# Designing a minibinder against a YtkA-like protein

The target was a YtkA-like domain-containing protein from Oceanithermus, possibly a single domain of the full protein, and the binder was a helical minibinder of 93 residues.

Target sequence: MRSAALFVTLVLLLAACKPTKAEPLDADVSITPWPPQVRPSLIAVRIPASLDVVSVKVVGDMTHAGMIPVEAEASRDEDGVWRVRDFDLNMRGDWILTVTAKDRQGKKYVKEVRFTIR

Starting binder: EVFRGVRRFIRAAERELRREGRRDPLLRRALRVFERTLRMLQRAVRAGLMSERNGERQLRLAFEQIQKRRARSPEALEAFLREFERKLDAFEQ

Folding the sequences together gives this model.
Amino acid sequence: MRSAALFVTLVLLLAACKPTKAEPLDADVSITPWPPQVRPSLIAVRIPASLDVVSVKVVGDMTHAGMIPVEAEASRDEDGVWRVRDFDLNMRGDWILTVTAKDRQGKKYVKEVRFTIR
Amino acid sequence: EVFRGVRRFIRAAERELRREGRRDPLLRRALRVFERTLRMLQRAVRAGLMSERNGERQLRLAFEQIQKRRARSPEALEAFLREFERKLDAFEQ
Repeated sequence: MRSAALFVTLVLLLAACKPTKAEPLDADVSITPWPPQVRPSLIAVRIPASLDVVSVKVVGDMTHAGMIPVEAEASRDEDGVWRVRDFDLNMRGDWILTVTAKDRQGKKYVKEVRFTIR
Repeated sequence: EVFRGVRRFIRAAERELRREGRRDPLLRRALRVFERTLRMLQRAVRAGLMSERNGERQLRLAFEQIQKRRARSPEALEAFLREFERKLDAFEQ
């Protein structure tokens, strides 16, 4: 696919110009330790096998602080759970954790998890 | 004094953005955002909201993102700055 890099760039630009509703992600998302603390943390995402998910991305952001969003790709463990180890929860305050799953057909599913680190 | 250990980095980053922003209003805006970010991170560390080490990492990431977006296009840099300004404005309230 010698045009893969070009297609990816073009798709990202078009997606940025075209707001779309994401399908809700039917997932259980857990953060360890709980309650959440300012430290590297485990994010676990359990997704029904029927969704045939092939990738999971986790983005953590604070909309009221000038920080760079924390981004990580989750790995699917042998138990079927998608995990990010050492996710950098780096500041006290109100967080939005956005979990995006993609299936084999490229369809996206999104869940937002809101929490506060005190 | 917060971020004393990265003072050389801060001064180098500011000097670079100032030098290149002499004839580029977008880079002058980038310098202002970098300096606002520095002040926000200093306040967050002093208030116990984050560790100094985490603040230093965030400061380096902010500069890296400015340069990455600049290398991609002026439009990418401007979009990044606009979103970051919105978050900085909210923090300062």

The site consisted mostly of loops. One stretch ran from target M62 to P69 and included A65, G66, M67 and I68. A second presented target N90, M91 and R92, with V38 nearby, and the target's strands supplied two acids, D61 and D88.

At the start, the binder's third and fourth helices gathered around target G66 and I68, while the loop after its second helix lay against target M91 and R92. Every structure and outcome below reflects a computer model's view of the interface, and none was measured in a laboratory. Each candidate made several swaps in the parent sequence, meaning the best design up to that point, so explanations for individual swaps are inferences. Residues belong to the binder unless marked as the target's.

1. E35Q/R57Q/F84M was predicted to bind more tightly and became the parent sequence. In the third helix, Q57 gave up the arginine's salt bridge to target D88. In the fourth, M84 still covered target G66 and I68 but lacked the ring's contact with M67. Position 35 lay off the interface. A flexible methionine may have settled more easily against the loop, but the contacts, which only dwindled, did not explain the gain.

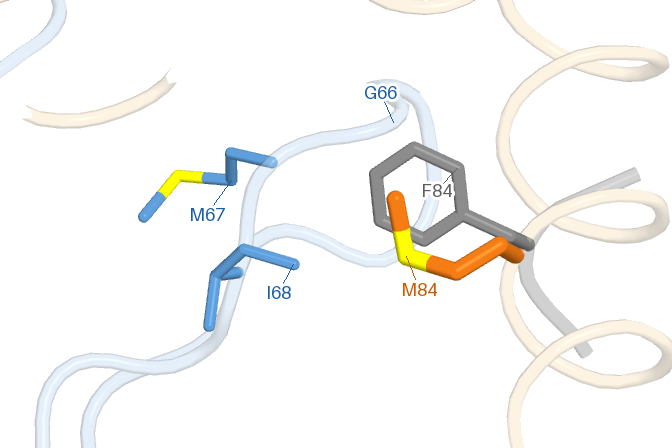
F84M beside target G66, M67 and I68, with the old side chain gray, the new one orange and the target's residues blue. Throughout, dashed lines are the polar contacts of just the one model drawn; the description keeps to bonds found in a majority of the models.

2. Q57M/L61I/F91Y gave a candidate expected to bind much more weakly. Y91 reached target H64 as well as A65, and M57 only grazed target D88. I61 still met target I68, but Q65, one turn along, lost it. Isoleucine branches close to the backbone and may have disturbed the packing along this face of the third helix.

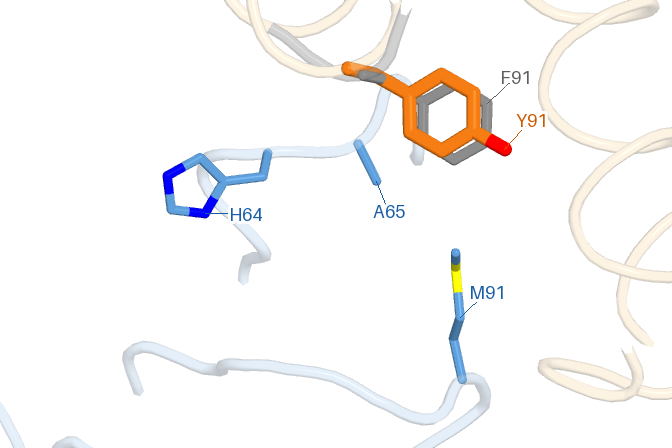
F91Y with target H64, A65 and M91.

3. With M84N/L88Y/F91M, all in the fourth helix, predicted binding was far weaker. Y88 gained a hydrogen bond to the backbone of target G66, and M91 of the binder added target H64. However, N84 scarcely reached target G66 and I68, suggesting that a short polar side chain was a poor cover for that nonpolar patch.

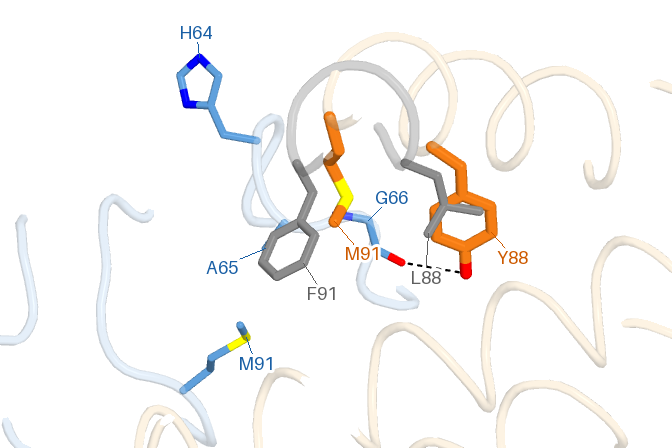
F91M and L88Y near target H64, A65, G66 and M91.

4. L49E/L61I/A62F was modelled as binding much more weakly. In the binder's loop, E49 kept the main-chain hydrogen bond to target R92 but lost the leucine's packing against target M91 and R92. The acid formed no salt bridge in return. I61 and F62 both touched target I68, while Q65 no longer did.

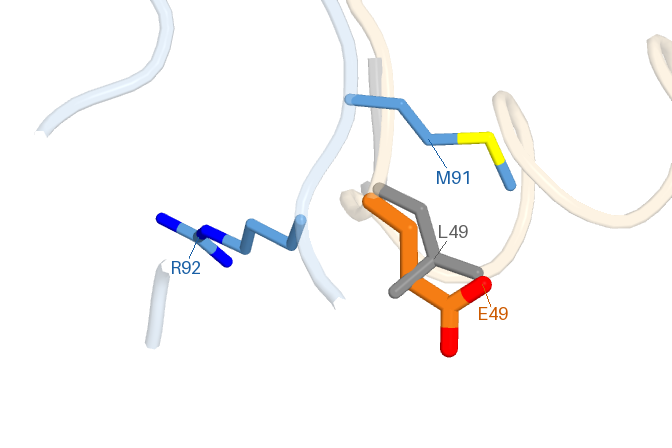
L49E beside target M91 and R92.

5. The V6A/M40F/A62V candidate was predicted to bind more weakly. From the second helix, M40 had rested on target G66, and the phenylalanine spread onto target A65 and M91 too. Meanwhile L49 lost target M91, and Q58 and M84 lost their packing on target I68, so the ring may have displaced useful contacts. V62 stayed against target I68, and position 6 was off the interface.

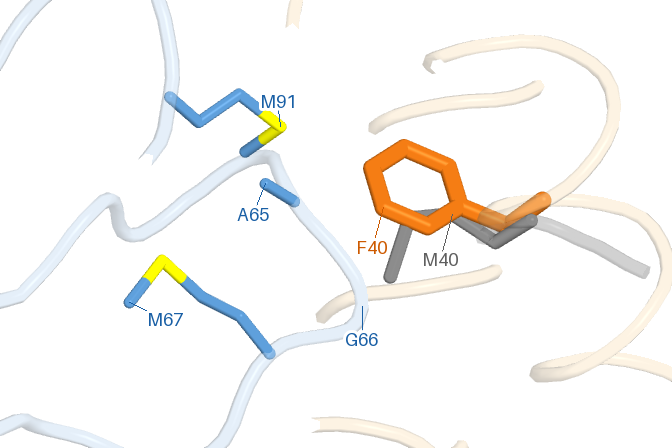
M40F among target A65, G66, M67 and M91.

6. G48E/S51P/D89T was computed to bind more tightly, and all three swaps joined the parent sequence. E48 kept the glycine's backbone hydrogen bond to target R92, P51 brushed target V38 and N90, and T89 made no lasting contact. Elsewhere, A90 regained target H64. Replacing a glycine and adding a proline may have stiffened the loop in a shape that suited the target.

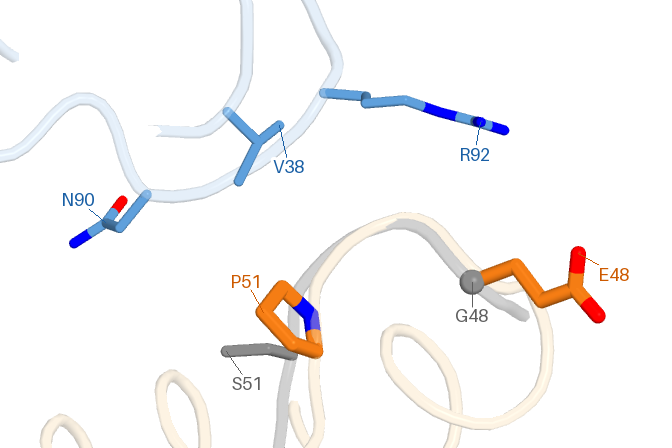
G48E and S51P near target V38, N90 and R92.

7. For E48W/Q58M/A90N, the prediction was much weaker binding, and the binder could not be placed reliably. In the parent sequence, Q58 lay against target M67 and I68 and hydrogen-bonded to the latter's backbone. Methionine has similar reach but no amide to make that bond, a plausible cause that could not be separated from the other swaps.

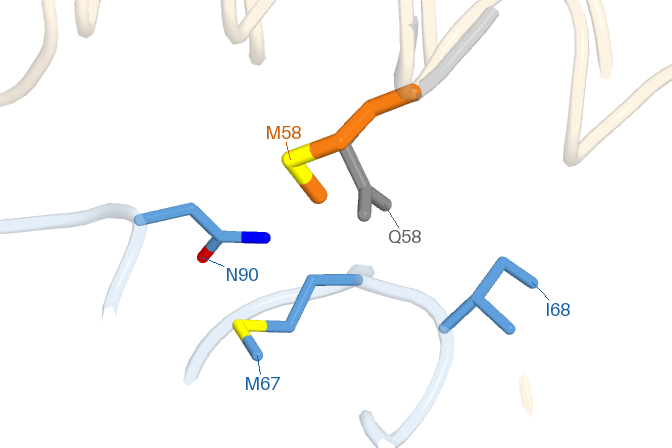
Q58M with target M67, I68 and N90.

8. M40L/L41I/A90L greatly weakened predicted binding. L40 sat on target A65 instead of G66, L90 only skimmed target T63 and H64, and K87 lost target T63. Closer contact between I41 and target M67 did not compensate. Glycine leaves the target backbone exposed, and unbranched methionine may have lain across it better than leucine.

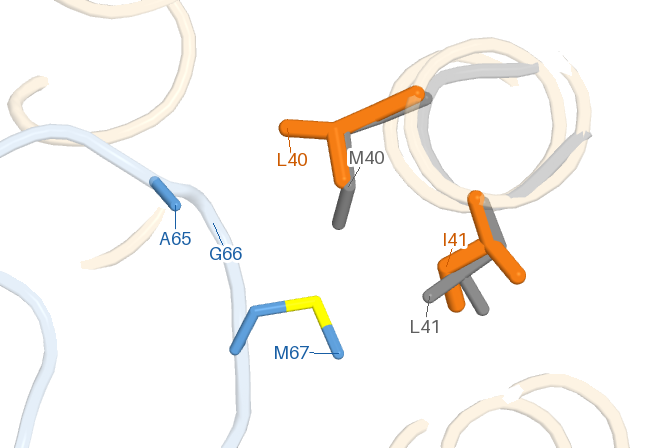
M40L and L41I beside target A65, G66 and M67.

9. M40L/L49F/N54S was expected to bind far more weakly. L40 drew back from target G66, and F49 held target R92 but lost M91. At the start of the third helix, serine was apparently too short to repeat the hydrogen bond from N54 to the backbone of target N90. Each swap looked conservative, yet each gave up a contact.

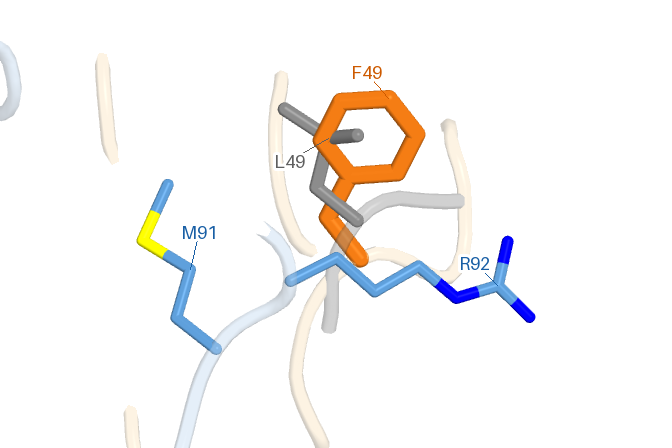
L49F next to target M91 and R92.

10. With M40Y/Q58T/K87W, the binder was predicted to bind much more weakly, and no trustworthy arrangement emerged. K87 had made a salt bridge to target D61 and a hydrogen bond to the backbone of target M67. Tryptophan lacks that charge, threonine lacks the reach of Q58, and tyrosine added bulk where M40 had met target G66. Any of these could have mattered.

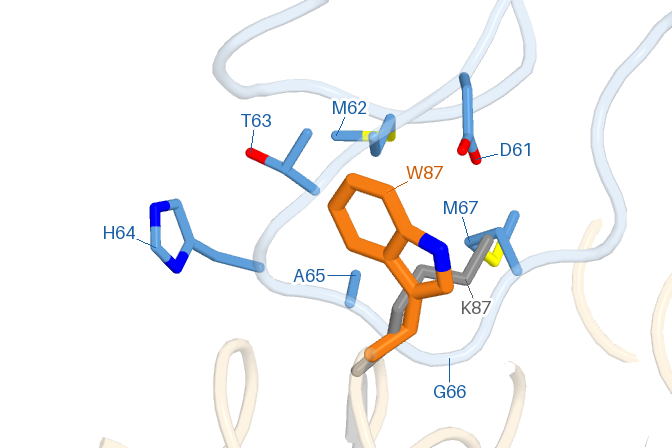
K87W laid onto the parent sequence's pose, with target residues D61 through M67.

11. L61K/A62G/K87T left modelled binding far weaker. T87 lost the lysine's bonds to target D61 and M67 and merely brushed the loop. K61 and G62 hardly reached target I68, and Q65 lost it too. A new main-chain hydrogen bond between F91 and target H64 seemed a poor trade for both a polar anchor and hydrophobic packing.

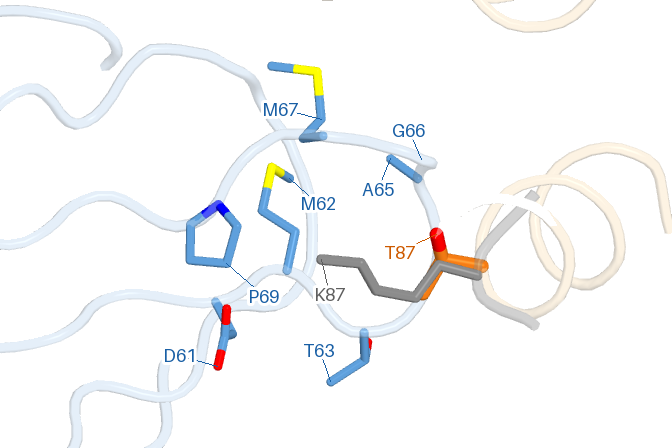
K87T with nearby target residues, including D61, T63 and M67.

12. M40K/L49N/Q57R was computed to bind much more weakly. K40 exchanged packing on target G66 for a hydrogen bond to the backbone of target H64, while N49 kept target R92 but lost M91. R57 restored the salt bridge to target D88, which apparently could not make up for the missing nonpolar contacts.

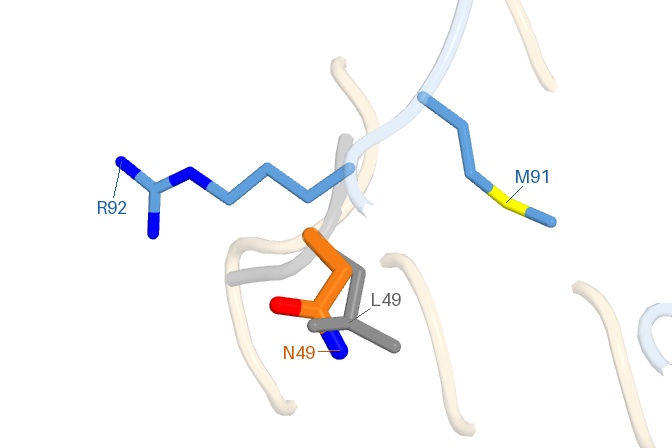
L49N beside target M91 and R92.

13. After M40S/L41S/N54V, predicted binding fell sharply, and the complex was too uncertain to read new contacts from. The serines removed hydrophobic bulk near target G66 and M67. Valine has no polar group with which to replace the bond from N54 to the backbone of target N90.

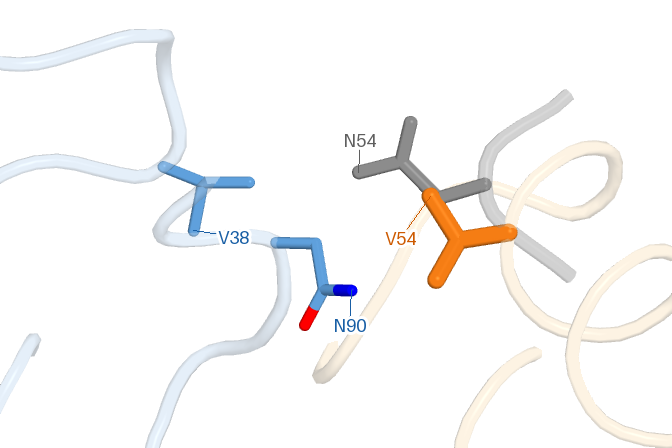
N54V near target V38 and N90.

14. Q58L/L61K/F91I was predicted to bind far more weakly, with no dependable placement on the target. The swaps removed the amide that had bonded to target I68, put a charge where L61 had touched the same residue, and took away the ring that had covered target A65. The first two probably mismatched the site, offering a hydrocarbon to polar backbone and a charge to a greasy side chain.

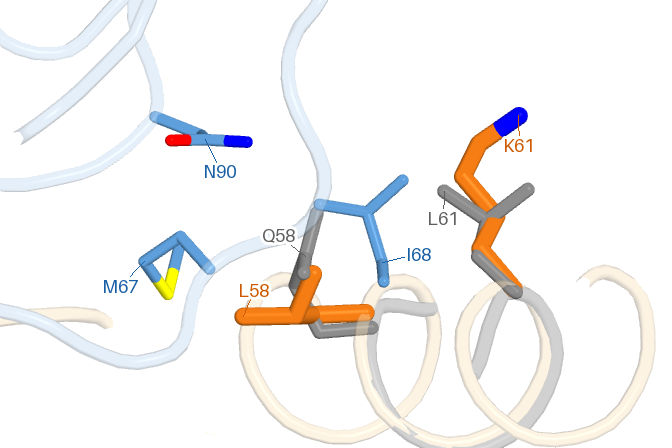
Q58L and L61K laid onto the parent sequence's pose, with target M67, I68 and N90.

15. V2I/R70A/M84F left predicted binding about unchanged, and the parent sequence was kept. Positions 2 and 70 made no stable target contact. Restoring F84 recovered target M67, while Q58 lost its packing on target I68. Either hydrophobic residue seemed acceptable at 84, which cautioned against crediting F84M alone for the first candidate's gain.

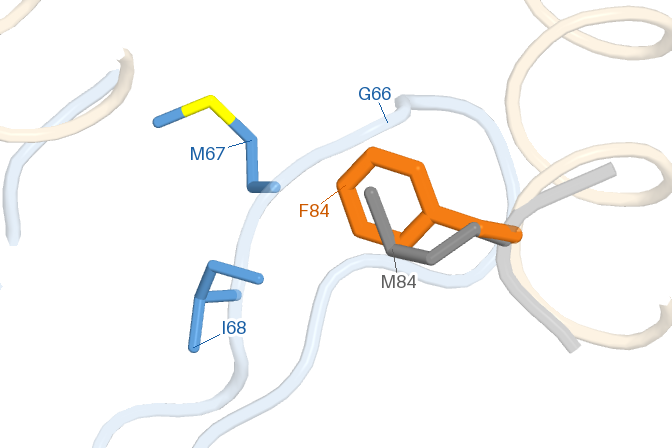
M84F beside target G66, M67 and I68.

16. The P51M/Q58Y/M84H candidate was expected to bind much more weakly, and its position on the target was unresolved. Tyrosine was probably too large to reproduce the bond from Q58 to the backbone of target I68. The loop also lost its proline, and a more polar histidine replaced the methionine that had covered target G66 and I68.

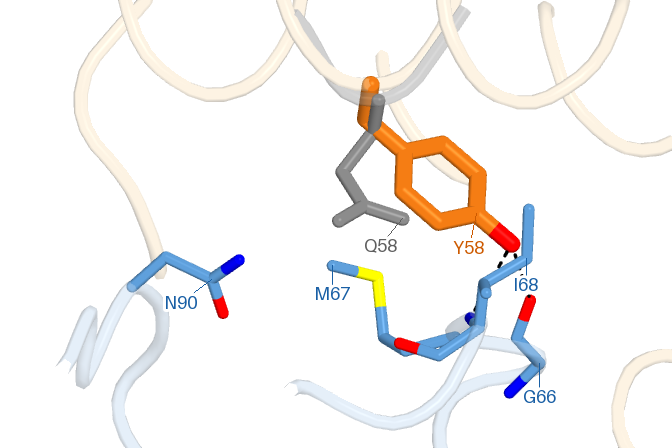
Q58Y with target G66, M67, I68 and N90.

17. E48W/L49E/L88Q made computed binding far weaker. Both loop residues kept their backbone bonds to target R92, and E49 still touched target M91, but it no longer packed against target R92. Q88 retreated from target G66, and A90 lost target H64. As in candidate 4, the main-chain bond at 49 seemed insufficient without the leucine.

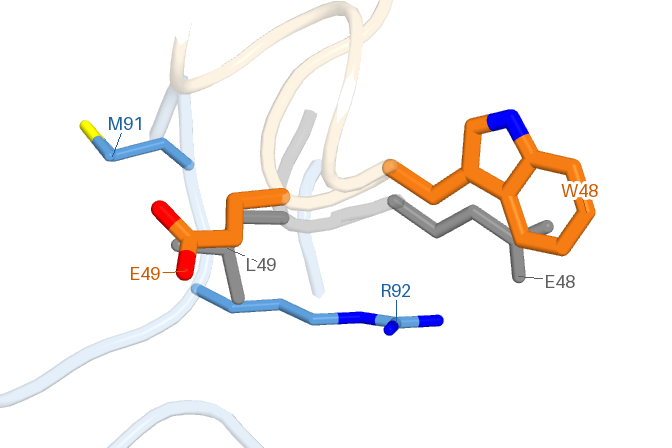
L49E and E48W next to target M91 and R92.

18. L38R/R70A/L88N was predicted to bind about as tightly as the parent sequence and was not carried forward. Positions 38 and 70 lay off the interface. N88 all but lost target G66, while M50, P51 and K87 picked up target N90, V38 and A65, respectively. Leucine at 88 thus appeared dispensable, making the loop swaps the likelier problem in candidate 17.

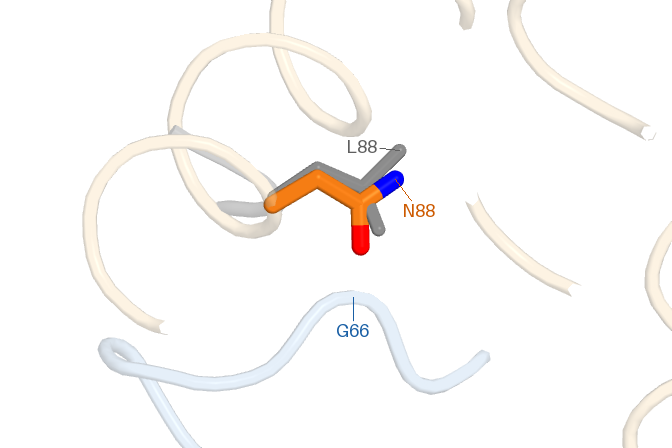
L88N beside target G66.

19. With P51K/Q57K/L61F, the candidate was modelled as binding much more weakly. K57 formed a salt bridge to target D88, K51 grazed target V38, and F61 stayed on target I68. However, N54 lost its bond to target N90, and Q65 lost target I68. The larger ring or the loss of the proline may have shifted the third helix.

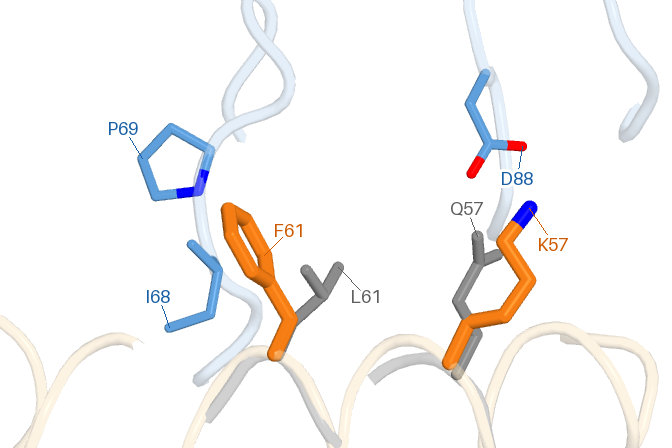
L61F and Q57K near target I68, P69 and D88.

The best design was candidate 6, which carried E35Q/G48E/S51P/R57Q/F84M/D89T and was predicted to bind far more tightly than the starting binder.

Final binder: EVFRGVRRFIRAAERELRREGRRDPLLRRALRVFQRTLRMLQRAVRAELMPERNGEQQLRLAFEQIQKRRARSPEALEAFLREMERKLTAFEQ

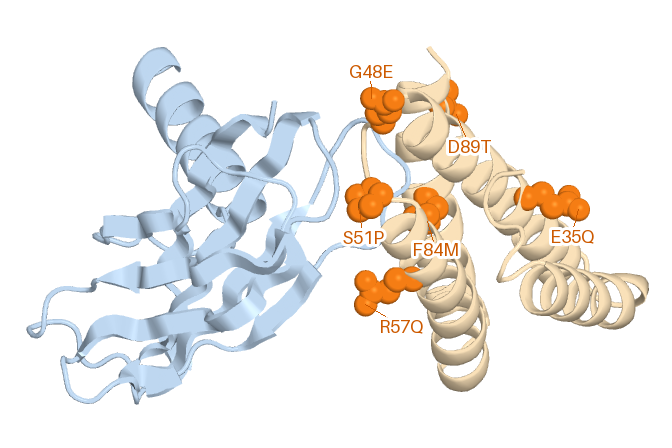
The whole final complex, with the target pale blue, the binder pale orange and the side chains that differ from the start as orange spheres.

Against this target, the predictions favored a close-fitting hydrophobic surface held by a few precise polar bonds. L61, A62, F80 and M84, helped by Q65, surrounded target I68. M40 covered target G66, F91 covered target A65, and L49 lay against target M91 and R92. Shape seemed to matter as much as greasiness, because every candidate that changed 40, 49, 61 or 91 fared worse, even with another hydrophobic residue, though always alongside other swaps. Position 84 accepted methionine or phenylalanine, and 88 tolerated asparagine.

The favored polar anchors were Q58 to the backbone of target I68, N54 to the backbone of target N90, and K87 to target D61 and the M67 backbone. No candidate lacking Q58 could be placed with confidence. The loop at 48 and 49 held target R92 through its main chain, and did best in the design with E48 and P51.

The predictions therefore favored keeping those two amides and the lysine, and making changes around the edge of the interface. They disfavored charged or small polar residues at 40, 49 and 61, polar ones at 84, and aromatic rings at 40, 49 and 61. A salt bridge to target D88 appeared unnecessary, and it never rescued a candidate whose central contacts had been disturbed.